Side-chain swaps in a minibinder against a DUF2116 family protein

The target is a DUF2116 family Zn-ribbon domain-containing protein from Bacteroidota.

Target sequence: MIRFCLDCHTEIKGRADKKFCDDQCRNNYNNRRKSVDGEFVRKLNQILNKNRKLLREEIANGQSNVKRETLAKKGFDFDYHTHYHLSDAGKVYIFCYEYGYTLAGDDEVILMKKE

Starting binder sequence: MSREEFRRRIKAAIAGVVDVNRFPHLFDAIVDYLARRGGRLSERNARQLIRQMVRIFRLPPSLSREEADRLVEELMRILEEYLRENQ

Predicted complex (target, then binder):
């Protein structure tokens, strides 16, 4: 059976369970995967944590009703959330962890902390 | 109109102006809610949910308030037609 290295794609020789030419190929493959996966997760966490912090700060300053544009100018990214809730009354709530918002009027959001 | 046709007409009306692919599961959830329970909402609450749907998916920078309002009213007409036939 012809087998190929997962990293460099050269034919490998040896035991049937061997996946890499040597330890260098194994380390290259694992480092490449860890770097790509880790960066993706860190970027998503950065966006979500920034969103969460912005909501928390507005609530802490006594601001429960703010303009959507104000949050956007502060760097809030409306494309990212952890979850949503659609109530039986037909209201949508969007959350970044324990802090969330619902749309009010044309250009405002109402902020809340999930209990 | 069938529930399938309702979904199709809502999607067609919104697809040219709102990116439903950004939150496809939420879009489907709202449309399914309207099809199953829309008749239990007041006109005001149904309009609010439709307005939320249009805004959640991010308005294009070029979409005016008037264009968004017209879209909301078109979606309300589709909903009202569906409910009239299925109530």
């Amino acid at each position: 059976m012809i087998r190929f290295c997962l990293d460099c794609h050269t034919e490998i020789k040896g035991r049937a369970d061997k996946k890499f030419c040597d330890d260098q190929c194994r380390n290259n493959y694992n480092n490449r995967r860890k770097s790509v996966d880790g960066e993706f997760v860190r970027k998503l966490n950065q966006i979500l944590n920034k969103n969460r912090k912005l909501l928390r700060e507005e609530i802490a300053n006594g601001q429960s009703n703010v303009k959507r544009e104000t949050l956007a100018k502060k760097g809030f990214d409306f494309d990212y959330h952890t979850h949503y809730h659609l109530s039986d009354a037909g209201k949508v709530y969007i959350f970044c962890y324990e802090y969330g918002y619902t749309l009010a009027g044309d250009d405002e959001v109402i902020l809340m902390k999930k209990e | 109109m069938s529930r399938e046709e309702f979904r199709r007409r809502i999607k067609a009306a919104i697809a040219g102006v709102v990116d439903v692919n950004r939150f496809p599961h939420l879009f489907d959830a709202i449309v399914d809610y309207l099809a199953r329970r829309g008749g239990r909402l007041s006109e005001r609450n149904a309009r609010q949910l439709i307005r939320q749907m249009v805004r959640i998916f991010r308005l294009p920078p070029s979409l005016s308030r008037e264009e968004a309002d017209r879209l909301v009213e078109e979606l309300m007409r589709i909903l009202e037609e569906y409910l009239r036939e299925n109530q």

All structures and effects on binding described here come from computational prediction, and none has been measured.

The first mutant swaps L to M at position 49, in helix 3 of the binder, and the predicted consequence for complex formation is a large gain. The starting binder cannot be placed on the target with any confidence. In the mutant, M49 rests against target G90, a strand residue, and their backbones share a hydrogen bond. Leucine has the same backbone groups, so the likely difference is shape: flexible, unbranched methionine may allow a close approach that branched leucine hinders. This mutant becomes the working design.

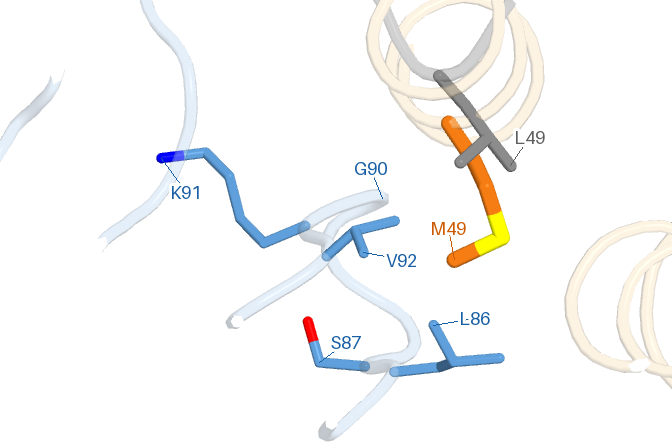
L to M at binder position 49, with the old side chain in gray, the new one in orange and target L86, S87, G90, K91 and V92 in blue. Each close-up shows one of several predicted models, with close polar atoms joined by dashes; the description keeps to bonds found in a majority of the models.

If the working design is edited by Y to H at position 33, in helix 2, and L to M at loop position 41, it is predicted to bind more strongly. Y33 lies against target L86 and S87 and hydrogen bonds to target D88, including its backbone. The smaller H33 retains the L86 contact and a hydrogen bond to D88, while M41 touches D88 as L41 does. Either residue may fit this target loop more comfortably, but their contributions cannot be separated. Both swaps are kept.

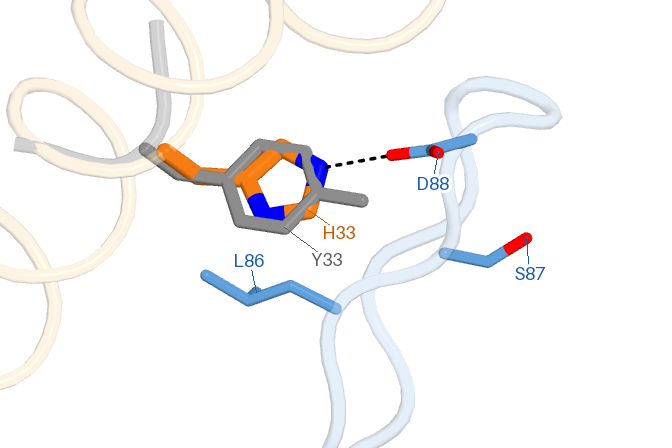
Y to H at binder position 33, with target L86, S87 and D88.

When it comes to M to R at position 49, modelled binding gets far worse. In the working design, M49 sits among target L86, G90 and V92 and holds the backbone hydrogen bond to G90. With arginine, no reliable arrangement of the complex emerges. A long, charged side chain is probably hard to accommodate on this close, nonpolar patch. M49 stays.

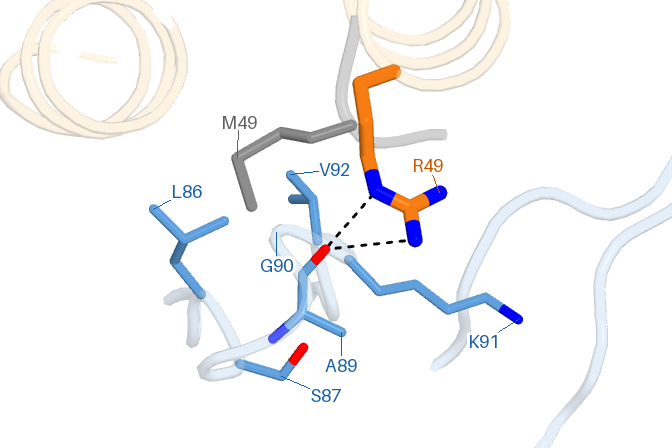
M to R at binder position 49, with target L86, G90, V92 and their neighbours.

Swapping A to G at position 29, in helix 2, makes essentially no difference to predicted complex formation. The methyl group of A29 rests on target Y84, whereas glycine only grazes target Y84 and L86. Elsewhere, binder R55 gains a salt bridge to target D106, and binder M49 loses contact with target V92. The methyl group appears dispensable, but the swap is not adopted here.

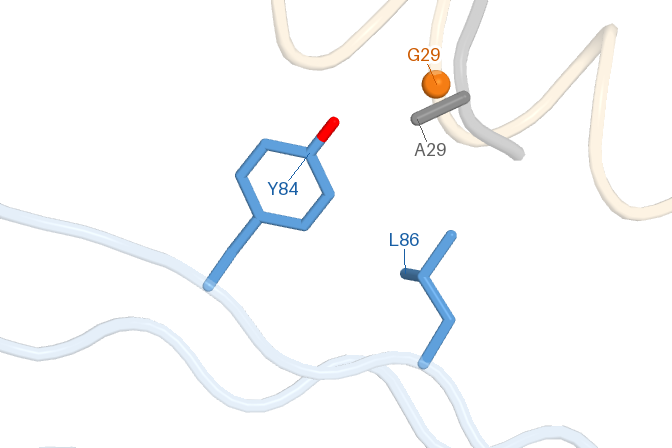
A to G at binder position 29, with target Y84 and L86.

With F to M at loop position 23, the binder is expected to hold the target more strongly. F23 contacts target F78, D79 and H81, and methionine retains D79 and H81. New contacts appear around it, with binder R22 against target D79 and binder L26 against target H81. Binder Q52 also gains a hydrogen bond to the backbone of target V92, although binder L59 leaves target R68. Replacing the rigid ring may let the neighbouring residues settle closer. M23 joins the working design.

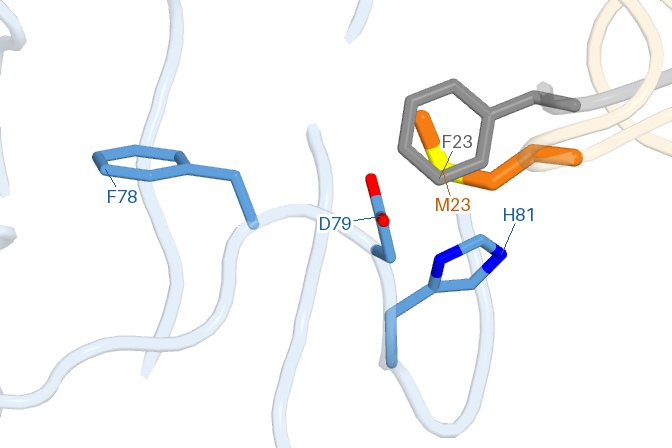
F to M at binder position 23, with target F78, D79 and H81.

For A to G at position 29 combined with R to A at loop position 58, predicted binding gets better. G29 again gives up most of its contact with target Y84. R58 hydrogen bonds to the backbone of target D106 but also places its positive charge near target R68, whereas A58 makes no lasting contact. The adjacent binder L59 now lies against target R68 and F78. Because the glycine swap alone is neutral in an earlier background, relief of charge repulsion is the likelier explanation, though A58 is not tested alone. Both swaps are carried forward.

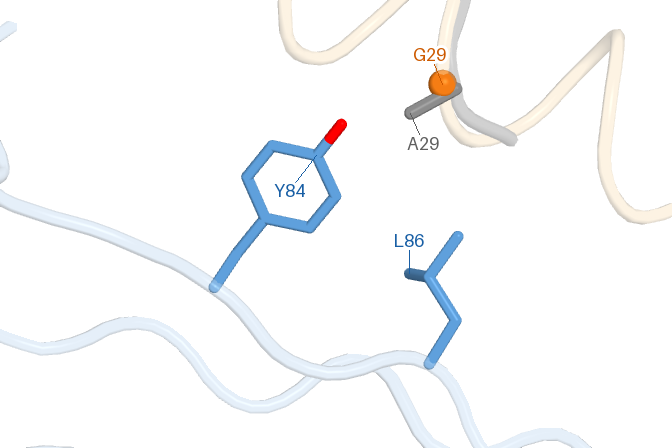
A to G at binder position 29 in the double mutant, with target Y84 and L86.

The computed consequence of M to H at position 49 is a loss in binding. Histidine touches target L86 and G90 and hydrogen bonds to the G90 backbone, but the bond between the two main chains disappears. Together with the leucine and arginine results, this suggests that the site prefers a slim, flexible, uncharged side chain that lets the backbones meet. The working design keeps M49.

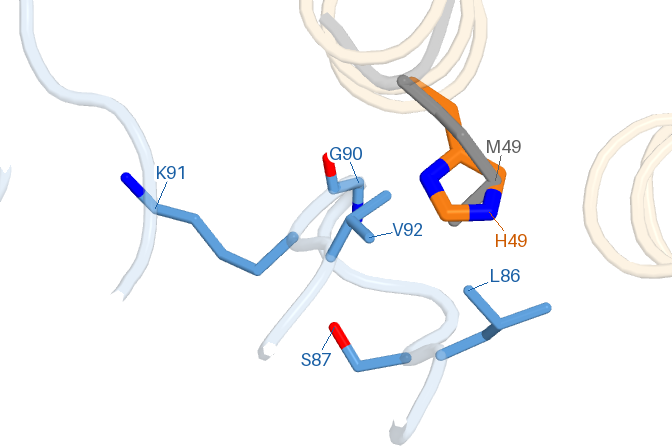
M to H at binder position 49, with target L86, G90, V92 and their neighbours.

If the binder receives M to W at position 23 and I to V at position 56, in helix 3, it is predicted to bind less strongly. Tryptophan keeps target H81 and reaches target I94 but leaves target D79, and binder R22 and L26 lose their packing against D79 and H81, respectively. I56 spans the hydrophobic target strand residues V92, I94 and L103, and the shorter valine no longer reaches V92. Excess bulk at position 23, reduced coverage at 56, or both could be responsible. Neither swap is kept.

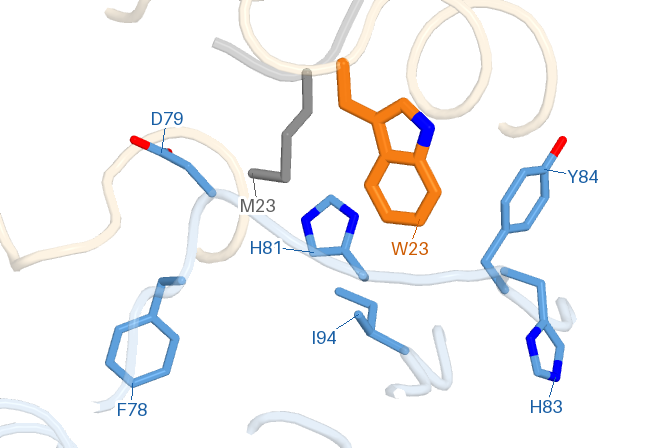
M to W at binder position 23, with target F78, D79, H81, H83, Y84 and I94.

As for R to E at position 44, in helix 3, modelled binding stays about where it was. Neither side chain has a persistent contact with the target, which probably explains why even a charge reversal is tolerated. The working design is unchanged.

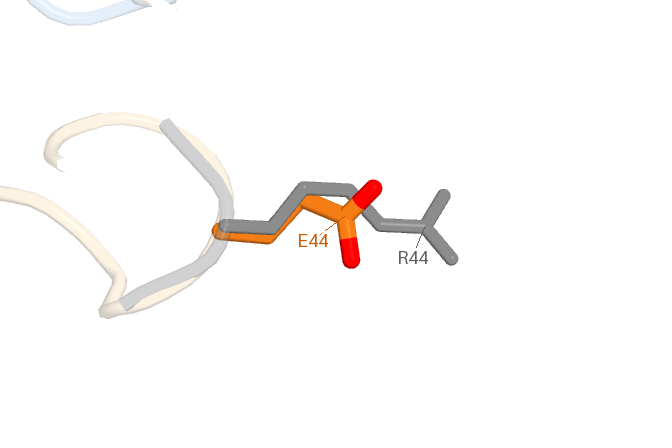
R to E at binder position 44, with no target residue near enough to be drawn.

Pairing I to L at position 10, in helix 1, with N to Q at position 45, in helix 3, has no clear consequence for predicted complex formation. Position 10 does not engage the target with either residue. N45 touches target A89 and hydrogen bonds to the backbone of target D88, while the longer glutamine keeps only the A89 contact. That hydrogen bond therefore seems not to be essential. Neither swap is retained.

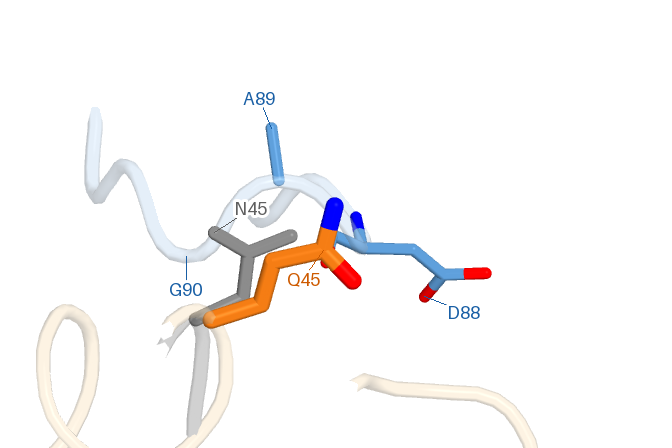
N to Q at binder position 45, with target D88, A89 and G90.

Edited by G to V at position 29, the binder is expected to bind less strongly. Valine presses against target Y84 and L86, which glycine only brushes, and binder M49 regains target V92, but binder L26 loses target H81. Since alanine and glycine perform similarly, the space appears to admit a methyl group, while a branched side chain may push helix 2 out of position. Added contact at one residue need not improve the whole interface. G29 stays.

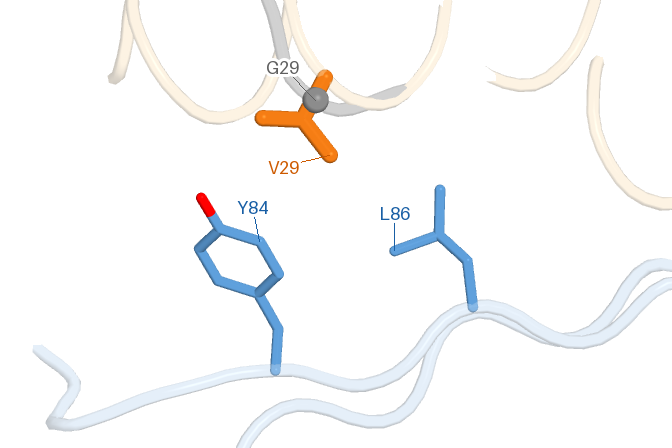
G to V at binder position 29, with target Y84 and L86.

When it comes to H to F at position 33 together with R to D at position 65, in helix 4, predicted binding is about the same. Phenylalanine cannot form the histidine's hydrogen bond to target D88, but lies along target L86, S87 and D88. At position 65, a salt bridge with target D106 gives way to a pairing of negative charges. Broader packing may offset the repulsion, or both changes may matter little. The working design retains H33 and R65.

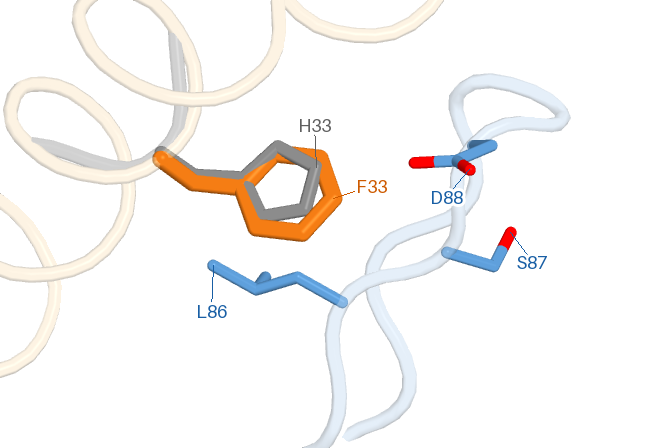
H to F at binder position 33, with target L86, S87 and D88.

Swapping L to A at position 26, in helix 2, and L to K at loop position 59 brings a predicted loss in complex formation. A26 still touches target H81 and Y84, and adds contact with target I94 and a hydrogen bond from its backbone to H81. K59 trades the leucine's packing against target R68 and F78 for a salt bridge with target D79. Nearby contacts rearrange, as binder M23 loses target D79 and H81 while binder P24 and H25 take them up. The new polar bonds apparently do not repay the disturbed packing, though neither swap can be blamed individually. Both are discarded.

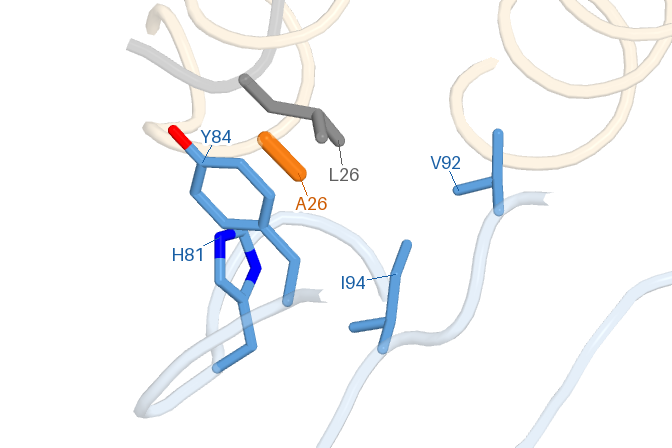
L to A at binder position 26, with target H81, Y84, V92 and I94.

If A is changed to E at position 12, in helix 1, the binder is predicted to bind about as strongly as before. Neither residue forms a stable contact with the target, so the added charge has no evident partner there. A12 remains.

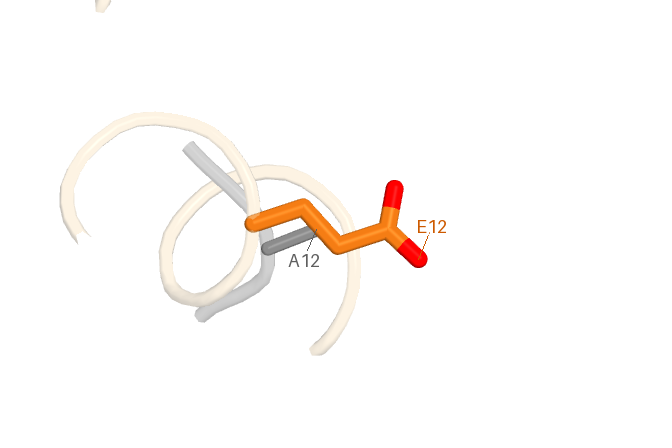
A to E at binder position 12, with no target residue close enough to show.

With N to T at position 45 and R to I at position 55, both in helix 3, computed binding stays roughly level. Threonine keeps target A89 but lacks the hydrogen bond to the target D88 backbone. Isoleucine preserves the arginine's contacts with target L103 and D106 and adds packing against target R68. The hydrogen bond to R68 survives, as it comes from the binder's main chain. Elsewhere, binder H33 and M41 lose interactions with target D88, while binder R51 gains a salt bridge to target D106, so gains and losses may balance. The swaps are not adopted.

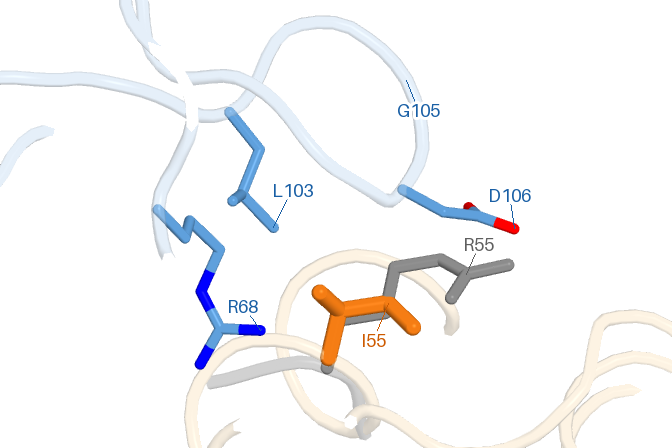
R to I at binder position 55, with target R68, L103, G105 and D106.

For L to Q at position 26 with I to V at position 56, the predicted consequence is a large loss in binding. Glutamine keeps the contacts with target H81 and Y84 and adds a hydrogen bond to H81, while valine again falls short of target V92. Binder M23 also loses target H81, and binder L59 loses target R68. Partly burying a polar amide may cost more than its hydrogen bond returns. Both mutants containing V56 fare worse, which casts suspicion on that swap without isolating it. The working design is unchanged.

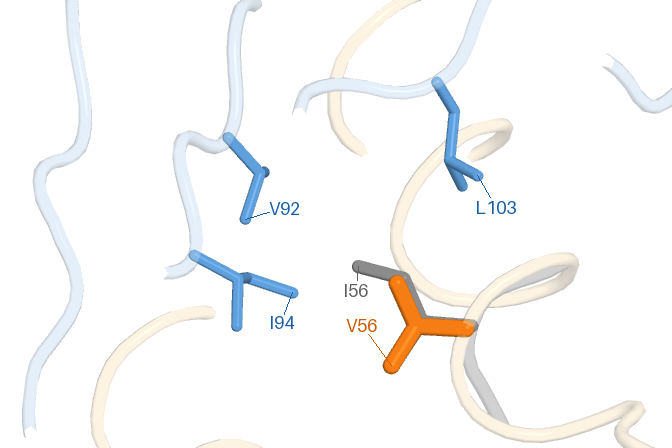
I to V at binder position 56, with target V92, I94 and L103.

The best design overall is this working design, which differs from the start by M23, G29, H33, M41, M49 and A58. Its interface is modelled with confidence, and its predicted binding is far better than that of the starting binder.

Final binder sequence: MSREEFRRRIKAAIAGVVDVNRMPHLFDGIVDHLARRGGRMSERNARQMIRQMVRIFALPPSLSREEADRLVEELMRILEEYLRENQ

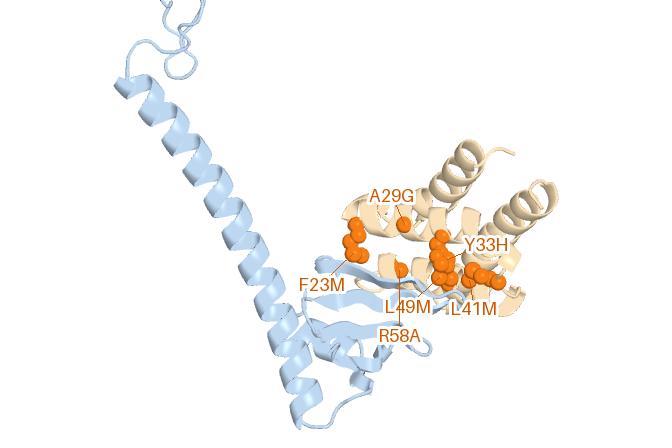
The final complex, with the target in pale blue, the binder in pale orange and the side chains that differ from the start as orange spheres.

The predictions favor a binder that covers the target's exposed strand residues with closely fitting, mostly nonpolar side chains. The clearest preference is methionine at binder position 49, with a backbone hydrogen bond to target G90. Methionine also suits position 23, beside target D79 and H81, and glycine or alanine suits position 29, opposite target Y84. Evidence from paired swaps supports keeping binder L26 against target H81 and Y84, binder I56 across target V92, I94 and L103, and binder L59 against target R68 and F78, with a small neutral residue at 58. Binder H33, R37, M41 and N45 surround the target's D88 loop, and binder Q52 hydrogen bonds to the target strands, although positions 33 and 45 tolerate substitution and R37 and Q52 are untested. The predictions argue against leucine, histidine or arginine at binder position 49 and valine at 29 and, less certainly, against large aromatic rings at 23, small or polar residues at 26, a shorter side chain at 56 and positive charge at 58 or 59.